# Redesigning an antibody Fv against a bacterial VRR-NUC domain protein

The antibody covers a mostly helical surface of a bacterial VRR-NUC domain-containing protein. A helix near the N-terminus presents a mix of aromatic and charged side chains, flanked by a later helical segment and a little strand and loop.

Target sequence: MKESEIQAQIRDYLRWTGWFVVKIHQSLGSYRGIADLYALRDGQHVWIEVKRPDGRQSEYQKRFQRDIEKHGGTYILARSVADVEHLAGEKQLQLDRR

Starting Fv: VH: QVQLVQSGAEVKKPGSSVKVSCKASGGTFRNYAISWVRQAPGQGLEWMGGIIPSNGITNYAQKFQGRVTITADESTSTAYMELSSLRSEDTAVYYCARSDQPYSFDFAIWGQGTMVTVSS VL: DIQMTQSPSTLSASVGDRVTITCRASRDVDNYLAWYQQKPGKAPKLLIYLANTLQSGVPSRFSGSGSGTEFTLTISSLQPDDFATYYCQQNVNGLTLTFGGGTKVEIK

A model of the two together, with the target as the first chain:
């Protein structure tokens, strides 16, 4: 399965479960190795790097992960939706629409 | 090869409720979103809502919020849609549908449809 | 909710014609758009997903294009089996999903 298809499934799952999800496009001048997705729900912030099952982080991506975690952030290396299923958490089974 | 088999046709009076079942066979159930789509006679397709069976999280189209309840039972691989306070405008064929990919919403697999007729 | 507007609502064509159906979204849906074919008395059949990816088992005369707010389904050479109603569907938001109003392709 293509990495882009895995990313789409992760975005769909997170949005379904109440996360605000932003796709990150890396450009010149941005952090080298920035994650693919940023997710926000109820003040919780998660950075998500998406890889095929056999894919590896670059050295730049590893540095980004360390920087996020050093500052108390949450970073997930996801190879499938299974790696983010826990992000549904104990929030309502039916999402609170406010 | 996954199949979705729905419960049989129903005739209902206005103000009552209907509950349609959708049984999945031939594959994994828990991580595939099940959606419900209806079609009134001679009309287009209308998404009502859906559920992810593994966590029971539902989303509903605004039009049906408050009248529709979607549930899933992993032990029987069956999803249900219940529509309450029925009106004649609710006369339609009701489909369940899912993707061939987990957590996806391009509907490759459809049930056969369930005709619900609401008349006095 | 994202409104999906299909045009035309009805289209008359002959076998062998090139048929083009348009779908417009009220806001950016990226490439999260699917196309379905439906014949009377039958459930819809998925043709195209992710705007331009052909579903397995669908004839290659069907193709999809577009992104953002404008999308096109093309049948390069209409066959007798292709007289049906066609629907687009956006699934960008994961919270709500909407179908277009449909395009009926009739024999001329």
């Amino acid at each position: 399965m293509k990495e882009s298809e895995i990313q789409a499934q992760i975005r769909d799952y997170l949005r379904w479960t109440g996360w605000f999800v932003v796709k990150i496009h890396q450009s010149l001048g941005s952090y080298r190795g920035i994650a693919d997705l940023y997710a926000l729900r109820d003040g919780q912030h998660v950075w998500i790097e998406v890889k095929r099952p056999d894919g590896r982080q670059s050295e730049y991506q590893k540095r980004f992960q360390r920087d996020i975690e050093k500052h108390g952030g949450t970073y997930i290396l996801a190879r499938s939706v299974a790696d983010v299923e826990h992000l549904a958490g104990e929030k309502q089974l039916q999402l609170d629409r406010r | 090869q996954v199949q979705l088999v729905q419960s049989g046709a129903e005739v209902k009076k206005p103000g009552s409720s209907v509950k349609v079942s959708c049984k999945a066979s031939g594959g994994t159930f828990r991580n595939y979103a099940i959606s419900w789509v209806r079609q009134a006679p001679g009309q287009g397709l209308e998404w009502m809502g859906g559920i992810i069976p593994s966590n029971g999280i539902t989303n509903y189209a605004q039009k049906f919020q408050g009248r529709v309840t979607i549930t899933a039972d992993e032990s029987t691989s069956t999803a249900y849609m219940e529509l309450s306070s029925l009106r004649s405008e609710d006369t339609a064929v009701y489909y369940c549908a899912r993707s061939d990919q987990p957590y996806s919403f391009d509907f490759a697999i459809w049930g056969q449809g369930t005709m619900v007729t609401v008349s006095s | 909710d994202i409104q999906m507007t299909q045009s035309p609502s009805t289209l008359s064509a002959s076998v062998g014609d090139r048929v083009t159906i348009t779908c417009r979204a009220s806001r950016d849906v990226d490439n999260y758009l699917a196309w379905y074919q439906q014949k009377p008395g039958k459930a819809p059949k998925l043709l195209i997903y992710l705007a331009n990816t052909l579903q397995s088992g669908v004839p290659s005369r069907f193709s999809g294009s577009g992104s953002g707010t404008e999308f096109t389904l093309t049948i390069s050479s209409l066959q007798p089996d292709d007289f049906a109603t066609y629907y687009c569907q956006q699934n960008v938001n994961g919270l709500t999903l909407t179908f277009g109003g449909g395009t009926k392709v009739e024999i001329k």

All structures and binding changes here are computational predictions, not observations. Numbering runs sequentially along each chain rather than following an antibody scheme. Antibody residues are marked heavy or light, and all others belong to the target. Each variant is built on and compared with the baseline, the best design so far.

## Variant 1

We begin with heavy Gly50→Ser + heavy Pro102→Ser. The glycine, in CDR-H2, grazes Trp16, and the proline, in CDR-H3, grazes Gln9.

This pair is flagged as probably far looser than the baseline, with no reliable pose. There may be no room for a side chain beside Trp16, or CDR-H3 may miss the proline's stiffness.

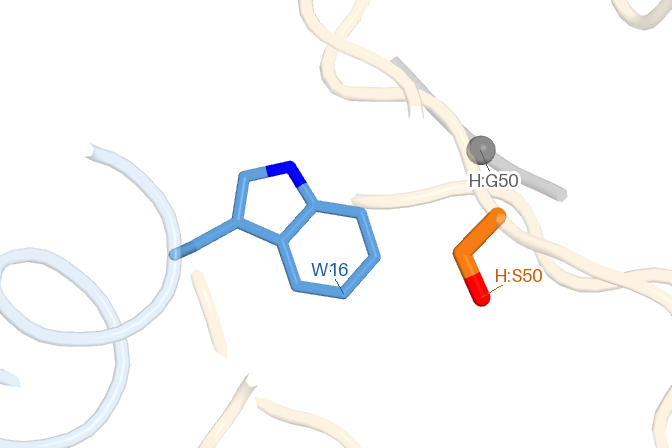
Heavy Gly50→Ser near Trp16, with the old side chain gray, the new one orange and target residues blue. These views use one predicted model apiece and draw its polar contacts as dashes; the description keeps to bonds found in a majority of the models.

## Variant 2

Next is heavy Ile52→Thr + heavy Tyr103→Asp + heavy Phe105→Asp + light Val92→Gly. Heavy Ile52 packs against Tyr13 and Trp16, and heavy Phe105 against Asp12 and Trp16. Heavy Tyr103 contacts Tyr13 and Val81 and hydrogen-bonds to Glu85, while the light Val92 backbone bonds to Arg15.

The predicted verdict is detrimental, and the pose is uncertain. Trading aromatic rings for carboxylates near Asp12 and Glu85 plausibly replaces packing with repulsion.

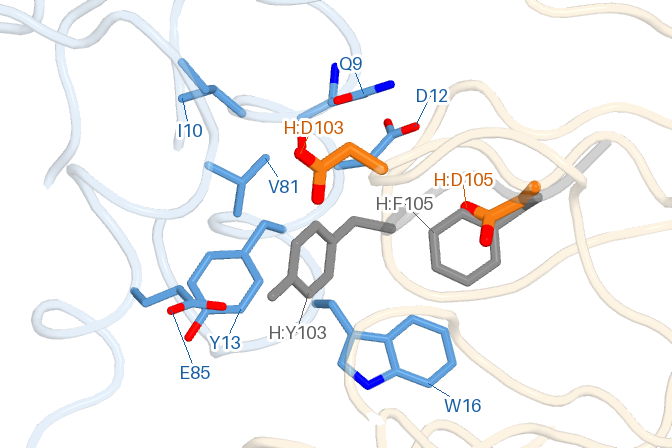
Heavy Tyr103→Asp + heavy Phe105→Asp, laid onto the baseline pose, with Asp12, Tyr13, Trp16 and Glu85.

## Variant 3

Here we have heavy Gly50→Asn + heavy Ile52→Pro + heavy Ile57→Met + light Gly94→Asn. Both glycines brush Trp16 and both isoleucines pack against it. Heavy Ile52 also meets Tyr13, while heavy Ile57 reaches Thr17 and Leu93 and bonds to Trp16 through its backbone.

The computed binding call is weakened, without a trustworthy pose. All four replacements border the tryptophan, so any might disturb its fit.

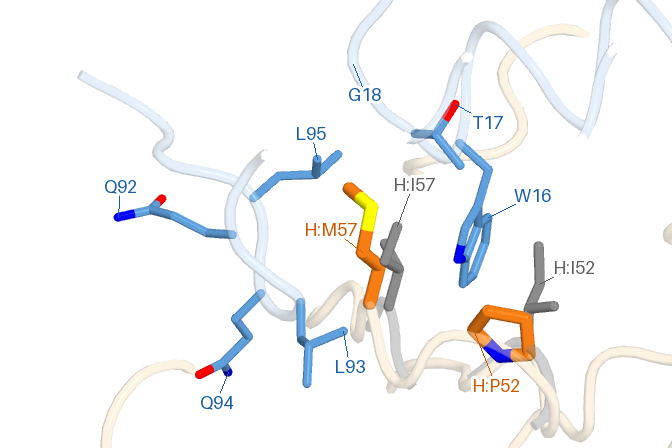
Heavy Ile57→Met + heavy Ile52→Pro, laid onto the baseline pose, near Trp16, Thr17 and Leu93.

## Variant 4

Heavy Gly50→Thr + heavy Asn55→Ser changes the glycine beside Trp16 and an asparagine that hydrogen-bonds to Tyr13.

The predicted outcome is a large loss of binding, and no dependable pose emerges. Branched threonine could crowd Trp16, and serine may be too short to reach Tyr13.

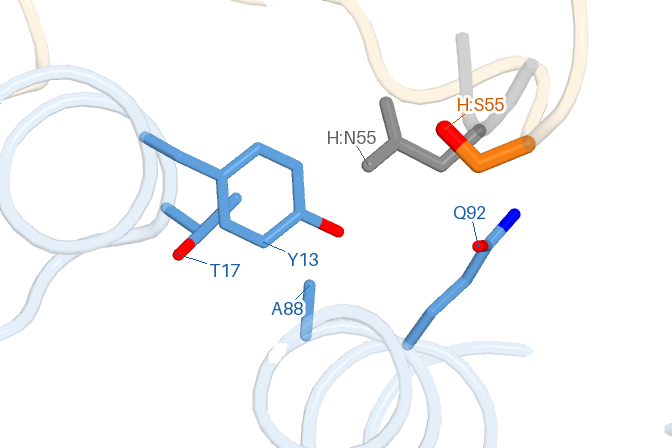
Heavy Asn55→Ser with Tyr13, Thr17, Ala88 and Gln92.

## Variant 5

In heavy Gly50→Ile + heavy Asn59→Leu, the same glycine changes along with an asparagine that lies against Trp16 and hydrogen-bonds to its backbone.

These are flagged as probably much looser than the baseline, again with an unresolved pose. Leucine cannot make that side-chain bond. Serine, asparagine, threonine and isoleucine at heavy 50 have all appeared in losing variants, which suggests a tight space, although none is tested alone.

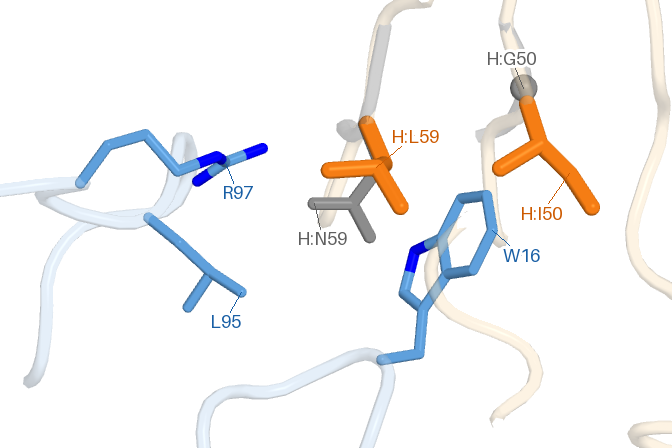
Heavy Asn59→Leu + heavy Gly50→Ile, laid onto the baseline pose, with target Trp16, Leu95 and Arg97.

## Variant 6

This variant carries heavy Ile51→Gly + heavy Tyr103→Phe + light Asn93→Thr + light Gly94→Leu. Heavy Ile51 and light Gly94 skim Trp16, and light Asn93 skims Arg15. Heavy Tyr103 sits against Tyr13 and Val81 and bonds to Glu85.

The modelled verdict is detrimental, with no convincing pose. Phenylalanine lacks the hydroxyl for Glu85, but removing one glycine and adding another could equally reshape the loops.

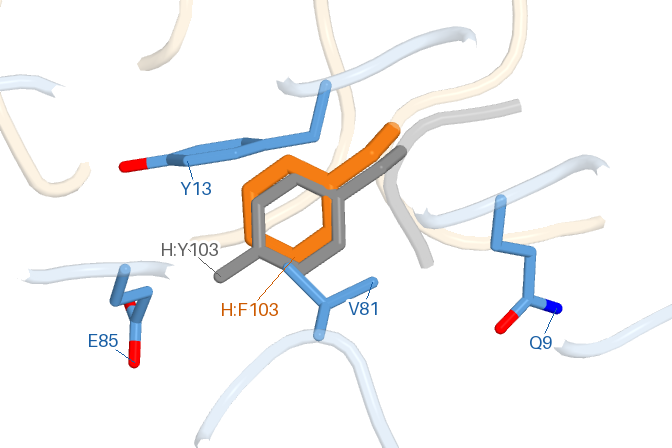
Heavy Tyr103→Phe among Gln9, Tyr13, Val81 and Glu85.

## Variant 7

Heavy Ile52→Val + heavy Asn59→Asp alters two residues packed against Trp16. The isoleucine also touches Tyr13, and the asparagine bonds to the Trp16 backbone.

Predicted binding is essentially unchanged. Both new residues keep their Trp16 packing in a shifted pose, and heavy Asp59 forms a salt bridge with Arg15. That gain may be offset by the lost Tyr13 contact and lost hydrogen bonds to Trp16 and Glu85.

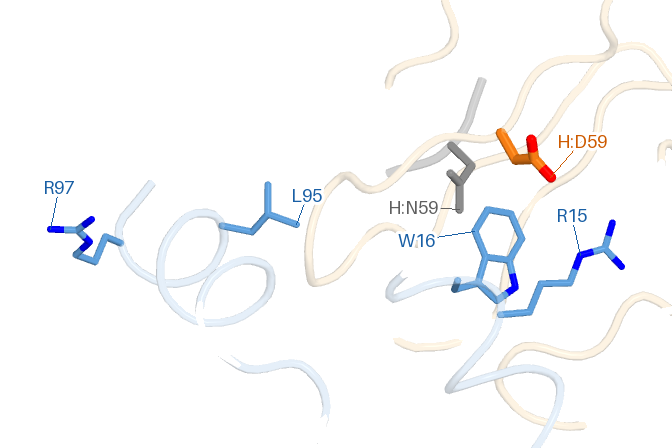
Heavy Asn59→Asp with target Arg15, Trp16, Leu95 and Arg97.

## Variant 8

Now take heavy Ile52→Glu + heavy Asn59→Gly + light Tyr32→Leu + light Leu95→Phe. Heavy Ile52, heavy Asn59 and light Leu95 all line Trp16. Light Tyr32, in CDR-L1, rests on Ala8 and Arg11 and hydrogen-bonds to the arginine.

The expected outcome is a large loss of binding, and the pose cannot be assigned. A charge at a hydrophobic contact and the removal of two hydrogen-bonding side chains are all plausible causes.

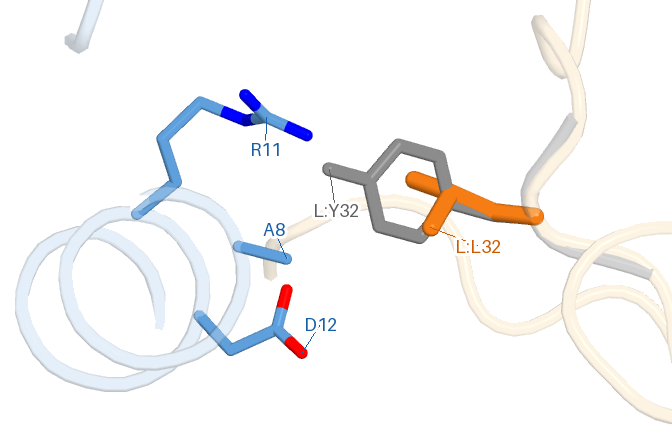
Light Tyr32→Leu, laid onto the baseline pose, with Ala8, Arg11 and Asp12.

## Variant 9

Light Leu95→Pro replaces a CDR-L3 residue that packs against Trp16.

This is flagged as probably far tighter than the baseline, and it becomes the new baseline. The proline contacts both Arg15 and Trp16. As the pose shifts, heavy Ala33 meets Trp16 and heavy Pro102 and heavy Tyr103 meet Gln9. Heavy Trp47 leaves Trp16, and hydrogen bonds from heavy Ile57 and heavy Gln101 lapse. Proline probably stiffens the loop in a shape that suits the helix, while still offering a nonpolar surface.

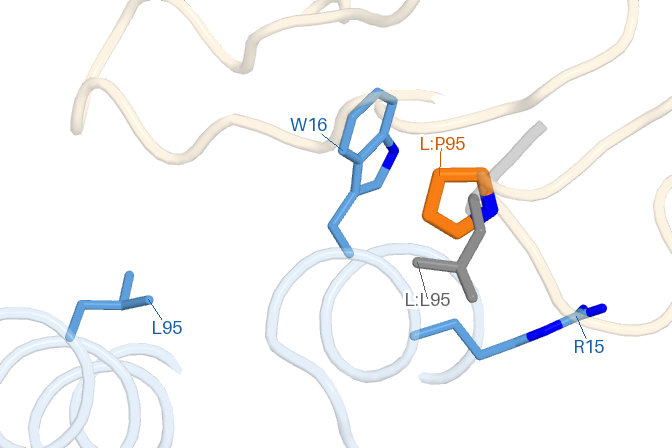
Light Leu95→Pro with target Arg15, Trp16 and Leu95.

## Variant 10

Heavy Ser99→Gly + light Thr96→Ser trims one residue in each CDR3, neither in steady contact with the target.

The predicted verdict is beneficial, and both join the baseline. Neither new residue engages the target, and light Pro95 loses its Trp16 packing, so the contacts do not explain the gain. Smaller residues may simply let the loops settle.

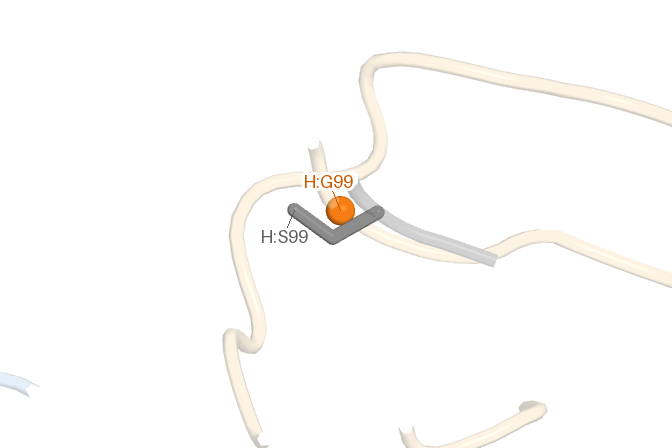
Heavy Ser99→Gly, with no target residue near enough to draw.

## Variant 11

The replacements are heavy Ala33→Leu + heavy Tyr103→Met + heavy Phe105→Ile + light Tyr32→Asn. Heavy Ala33 touches Trp16, and heavy Phe105 touches Asp12 and Trp16. Heavy Tyr103 spans Gln9, Asp12, Tyr13 and Val81, with a backbone bond to Trp16. Light Tyr32 packs against and bonds to Arg11.

The computed call is greatly weakened binding. Heavy Leu33 still meets Trp16 and heavy Met103 keeps broad contact, but heavy Ile105 only grazes Asp12 and light Asn32 only grazes Arg11. Poorer coverage of the helix at those two sites is a likely contributor.

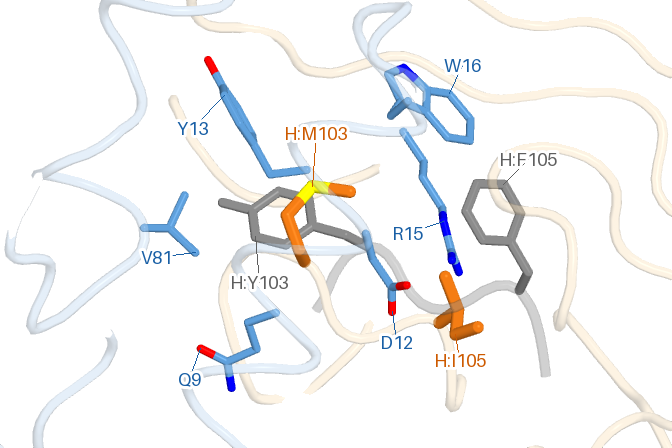
Heavy Tyr103→Met + heavy Phe105→Ile with Asp12, Tyr13, Trp16 and Val81.

## Variant 12

Heavy Asn31→Arg puts a long cation at a CDR-H1 position that has no steady target contact.

The predicted outcome is a loss of binding. The arginine does form a salt bridge with Glu85, but the pose moves. Heavy Ala33 leaves Trp16, heavy Asn55 loses its Tyr13 bond and heavy Tyr103 leaves Gln9. In this setting the bridge, with new contacts to Met1, Gln9 and Trp16, apparently does not repay those losses.

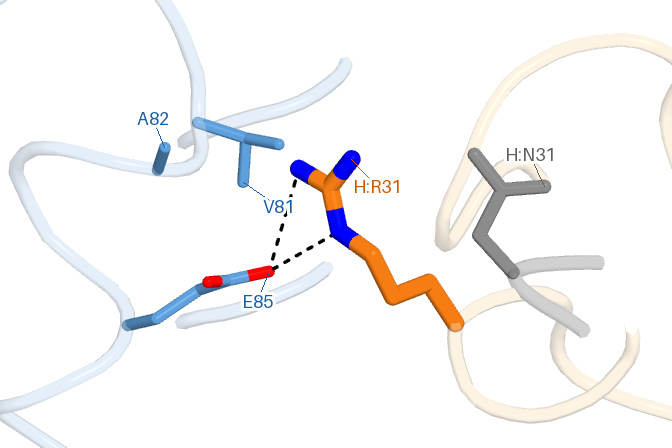
Heavy Asn31→Arg with Val81, Ala82 and Glu85.

## Variant 13

Heavy Ile52→Val, now alone, shortens the side chain lying against Tyr13 and Trp16.

It is flagged as probably indistinguishable from the baseline. Valine keeps Trp16 but not Tyr13, and the heavy Asn55 bond to Tyr13 also goes. Trp16 seems to be the more important partner here.

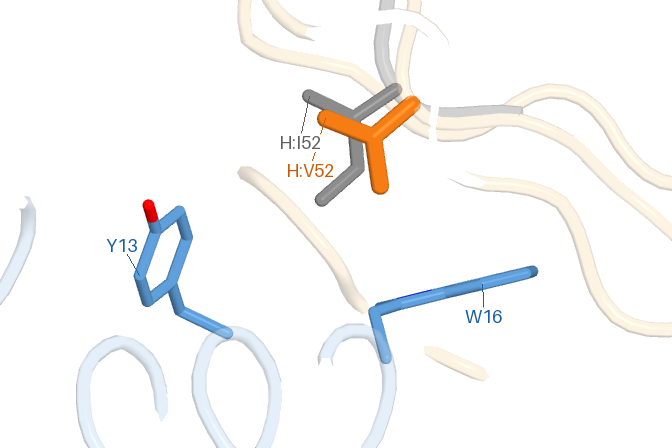
Heavy Ile52→Val with Tyr13 and Trp16.

## Variant 14

Heavy Phe105→Met exchanges the ring against Asp12 and Trp16 for a flexible chain.

The modelled verdict is inconsequential. Methionine packs against Arg15 and Trp16, and light Asn91 gains a bond to Arg15, while light Tyr32 and light Pro95 lose packing on Arg11 and Arg15 respectively. This position apparently does not need an aromatic ring, provided it still covers Trp16.

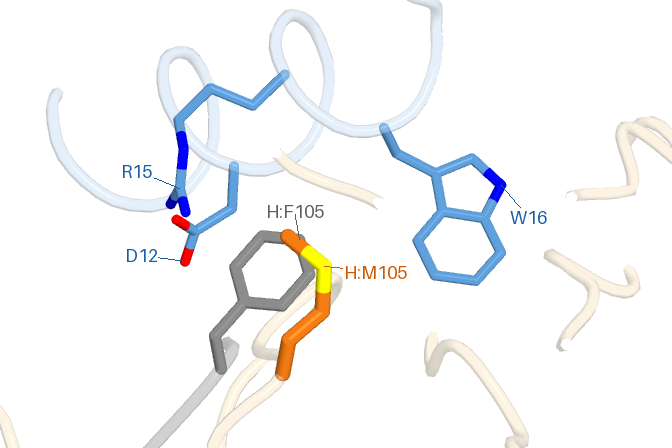
Heavy Phe105→Met with Asp12, Arg15 and Trp16.

## Variant 15

This one combines heavy Asn31→Arg + heavy Phe105→Leu + light Asn91→Thr + light Val92→Tyr. Heavy Asn31 has no steady contact, and heavy Phe105 rests on Asp12 and Trp16. Light Asn91 brushes Arg15, to which the light Val92 backbone bonds.

Predicted binding improves, and all four enter the baseline. Heavy Leu105 keeps both packing partners and adds a backbone bond to Asp12. Light Tyr92 lies against Arg11, with backbone bonds to Arg11 and Arg15, while light Thr91 only skims Arg11 and Asp12. Heavy Arg31 bridges to Glu85, and the pose shifts much as in variant 12. Since that arginine alone is unfavorable, the gain presumably comes from the other replacements or from the combination.

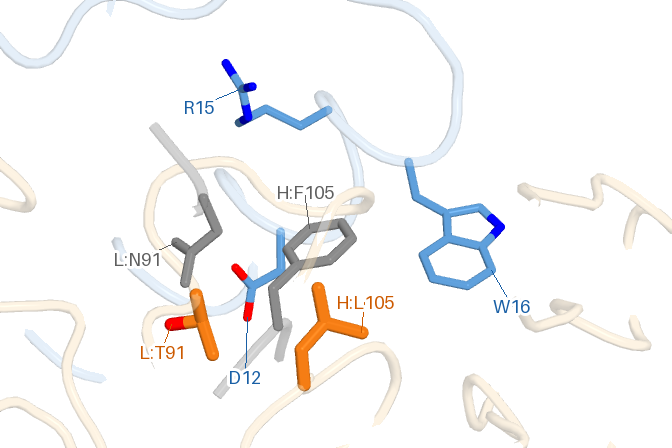
Heavy Phe105→Leu + light Asn91→Thr with Asp12, Arg15 and Trp16.

## Variant 16

In heavy Ser54→Trp + heavy Pro102→Ser, the original serine has no steady contact, and the proline's backbone bonds to Gln9.

The expected outcome is no real change in binding, so the baseline stays. The tryptophan only brushes Tyr13 and Glu85, and heavy Ser102 keeps the backbone bond, which needs no particular side chain. This tolerance casts further suspicion on heavy Gly50→Ser in variant 1, though the backgrounds differ.

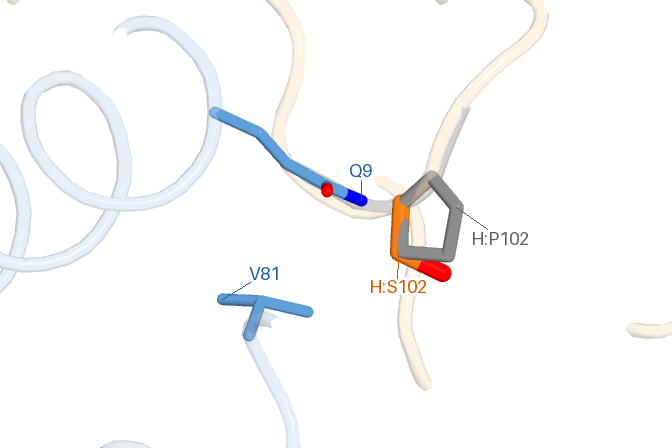
Heavy Pro102→Ser with Gln9 and Val81.

## Variant 17

Here the pair is heavy Ile57→Tyr + light Tyr49→His. The isoleucine packs against Trp16 and Thr17, with a backbone bond to Trp16. The framework tyrosine packs against and hydrogen-bonds to Glu5.

These are flagged as probably on a par with the baseline, which stands. Heavy Tyr57 keeps its backbone bond and Thr17 contact, exchanging Trp16 packing for a bond to the Ala88 backbone. Light His49 keeps only the bond to Glu5, and heavy Leu105 loses its bond to Asp12. The changes seem roughly to cancel.

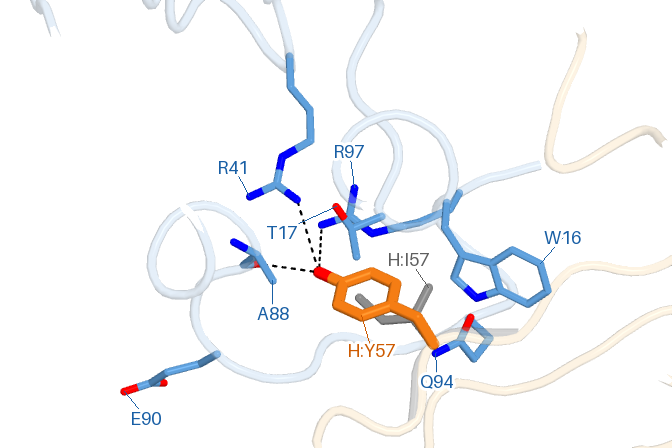
Heavy Ile57→Tyr with Trp16, Thr17 and Ala88.

## The resulting design and what the target wants

The best design is variant 15, predicted to bind far better than the start and with a confidently modelled interface. It carries heavy Asn31→Arg + heavy Ser99→Gly + heavy Phe105→Leu + light Asn91→Thr + light Val92→Tyr + light Leu95→Pro + light Thr96→Ser.

Final Fv: VH: QVQLVQSGAEVKKPGSSVKVSCKASGGTFRRYAISWVRQAPGQGLEWMGGIIPSNGITNYAQKFQGRVTITADESTSTAYMELSSLRSEDTAVYYCARGDQPYSLDFAIWGQGTMVTVSS VL: DIQMTQSPSTLSASVGDRVTITCRASRDVDNYLAWYQQKPGKAPKLLIYLANTLQSGVPSRFSGSGSGTEFTLTISSLQPDDFATYYCQQTYNGPSLTFGGGTKVEIK

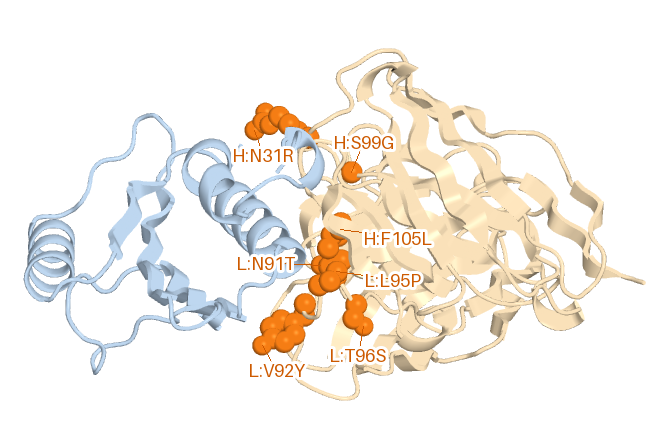
The final complex, with the target pale blue, the antibody pale orange and side chains that differ from the start as orange spheres.

The predictions favor a snug, mostly nonpolar enclosure for Trp16, built from heavy Trp47, Ile52, Ile57, Asn59 and Leu105 together with light Pro95. That proline is the only replacement predicted to help on its own. Heavy 52 accepts isoleucine or valine, heavy 105 accepts phenylalanine, methionine or, in combination, leucine, and heavy 50 is safest as glycine.

Around this core they favor tyrosines: heavy Tyr103 against Tyr13, Val81 and Glu85, and light Tyr32 and Tyr92 against Arg11. CDR-L3 holds Arg15 through hydrogen bonds, largely from its backbone, and small residues at heavy 99 and light 96 help as a pair. At the rim, light Tyr49 bonds to Glu5 and light Asp30 pairs with Lys23.

The predictions argue against crowding Trp16, placing acids near Asp12 and Glu85, or shrinking light Tyr32, although these lessons come from combined replacements. Nor do they reward a salt bridge for its own sake, since heavy Arg31 reaches Glu85 in both a weaker design and the best one.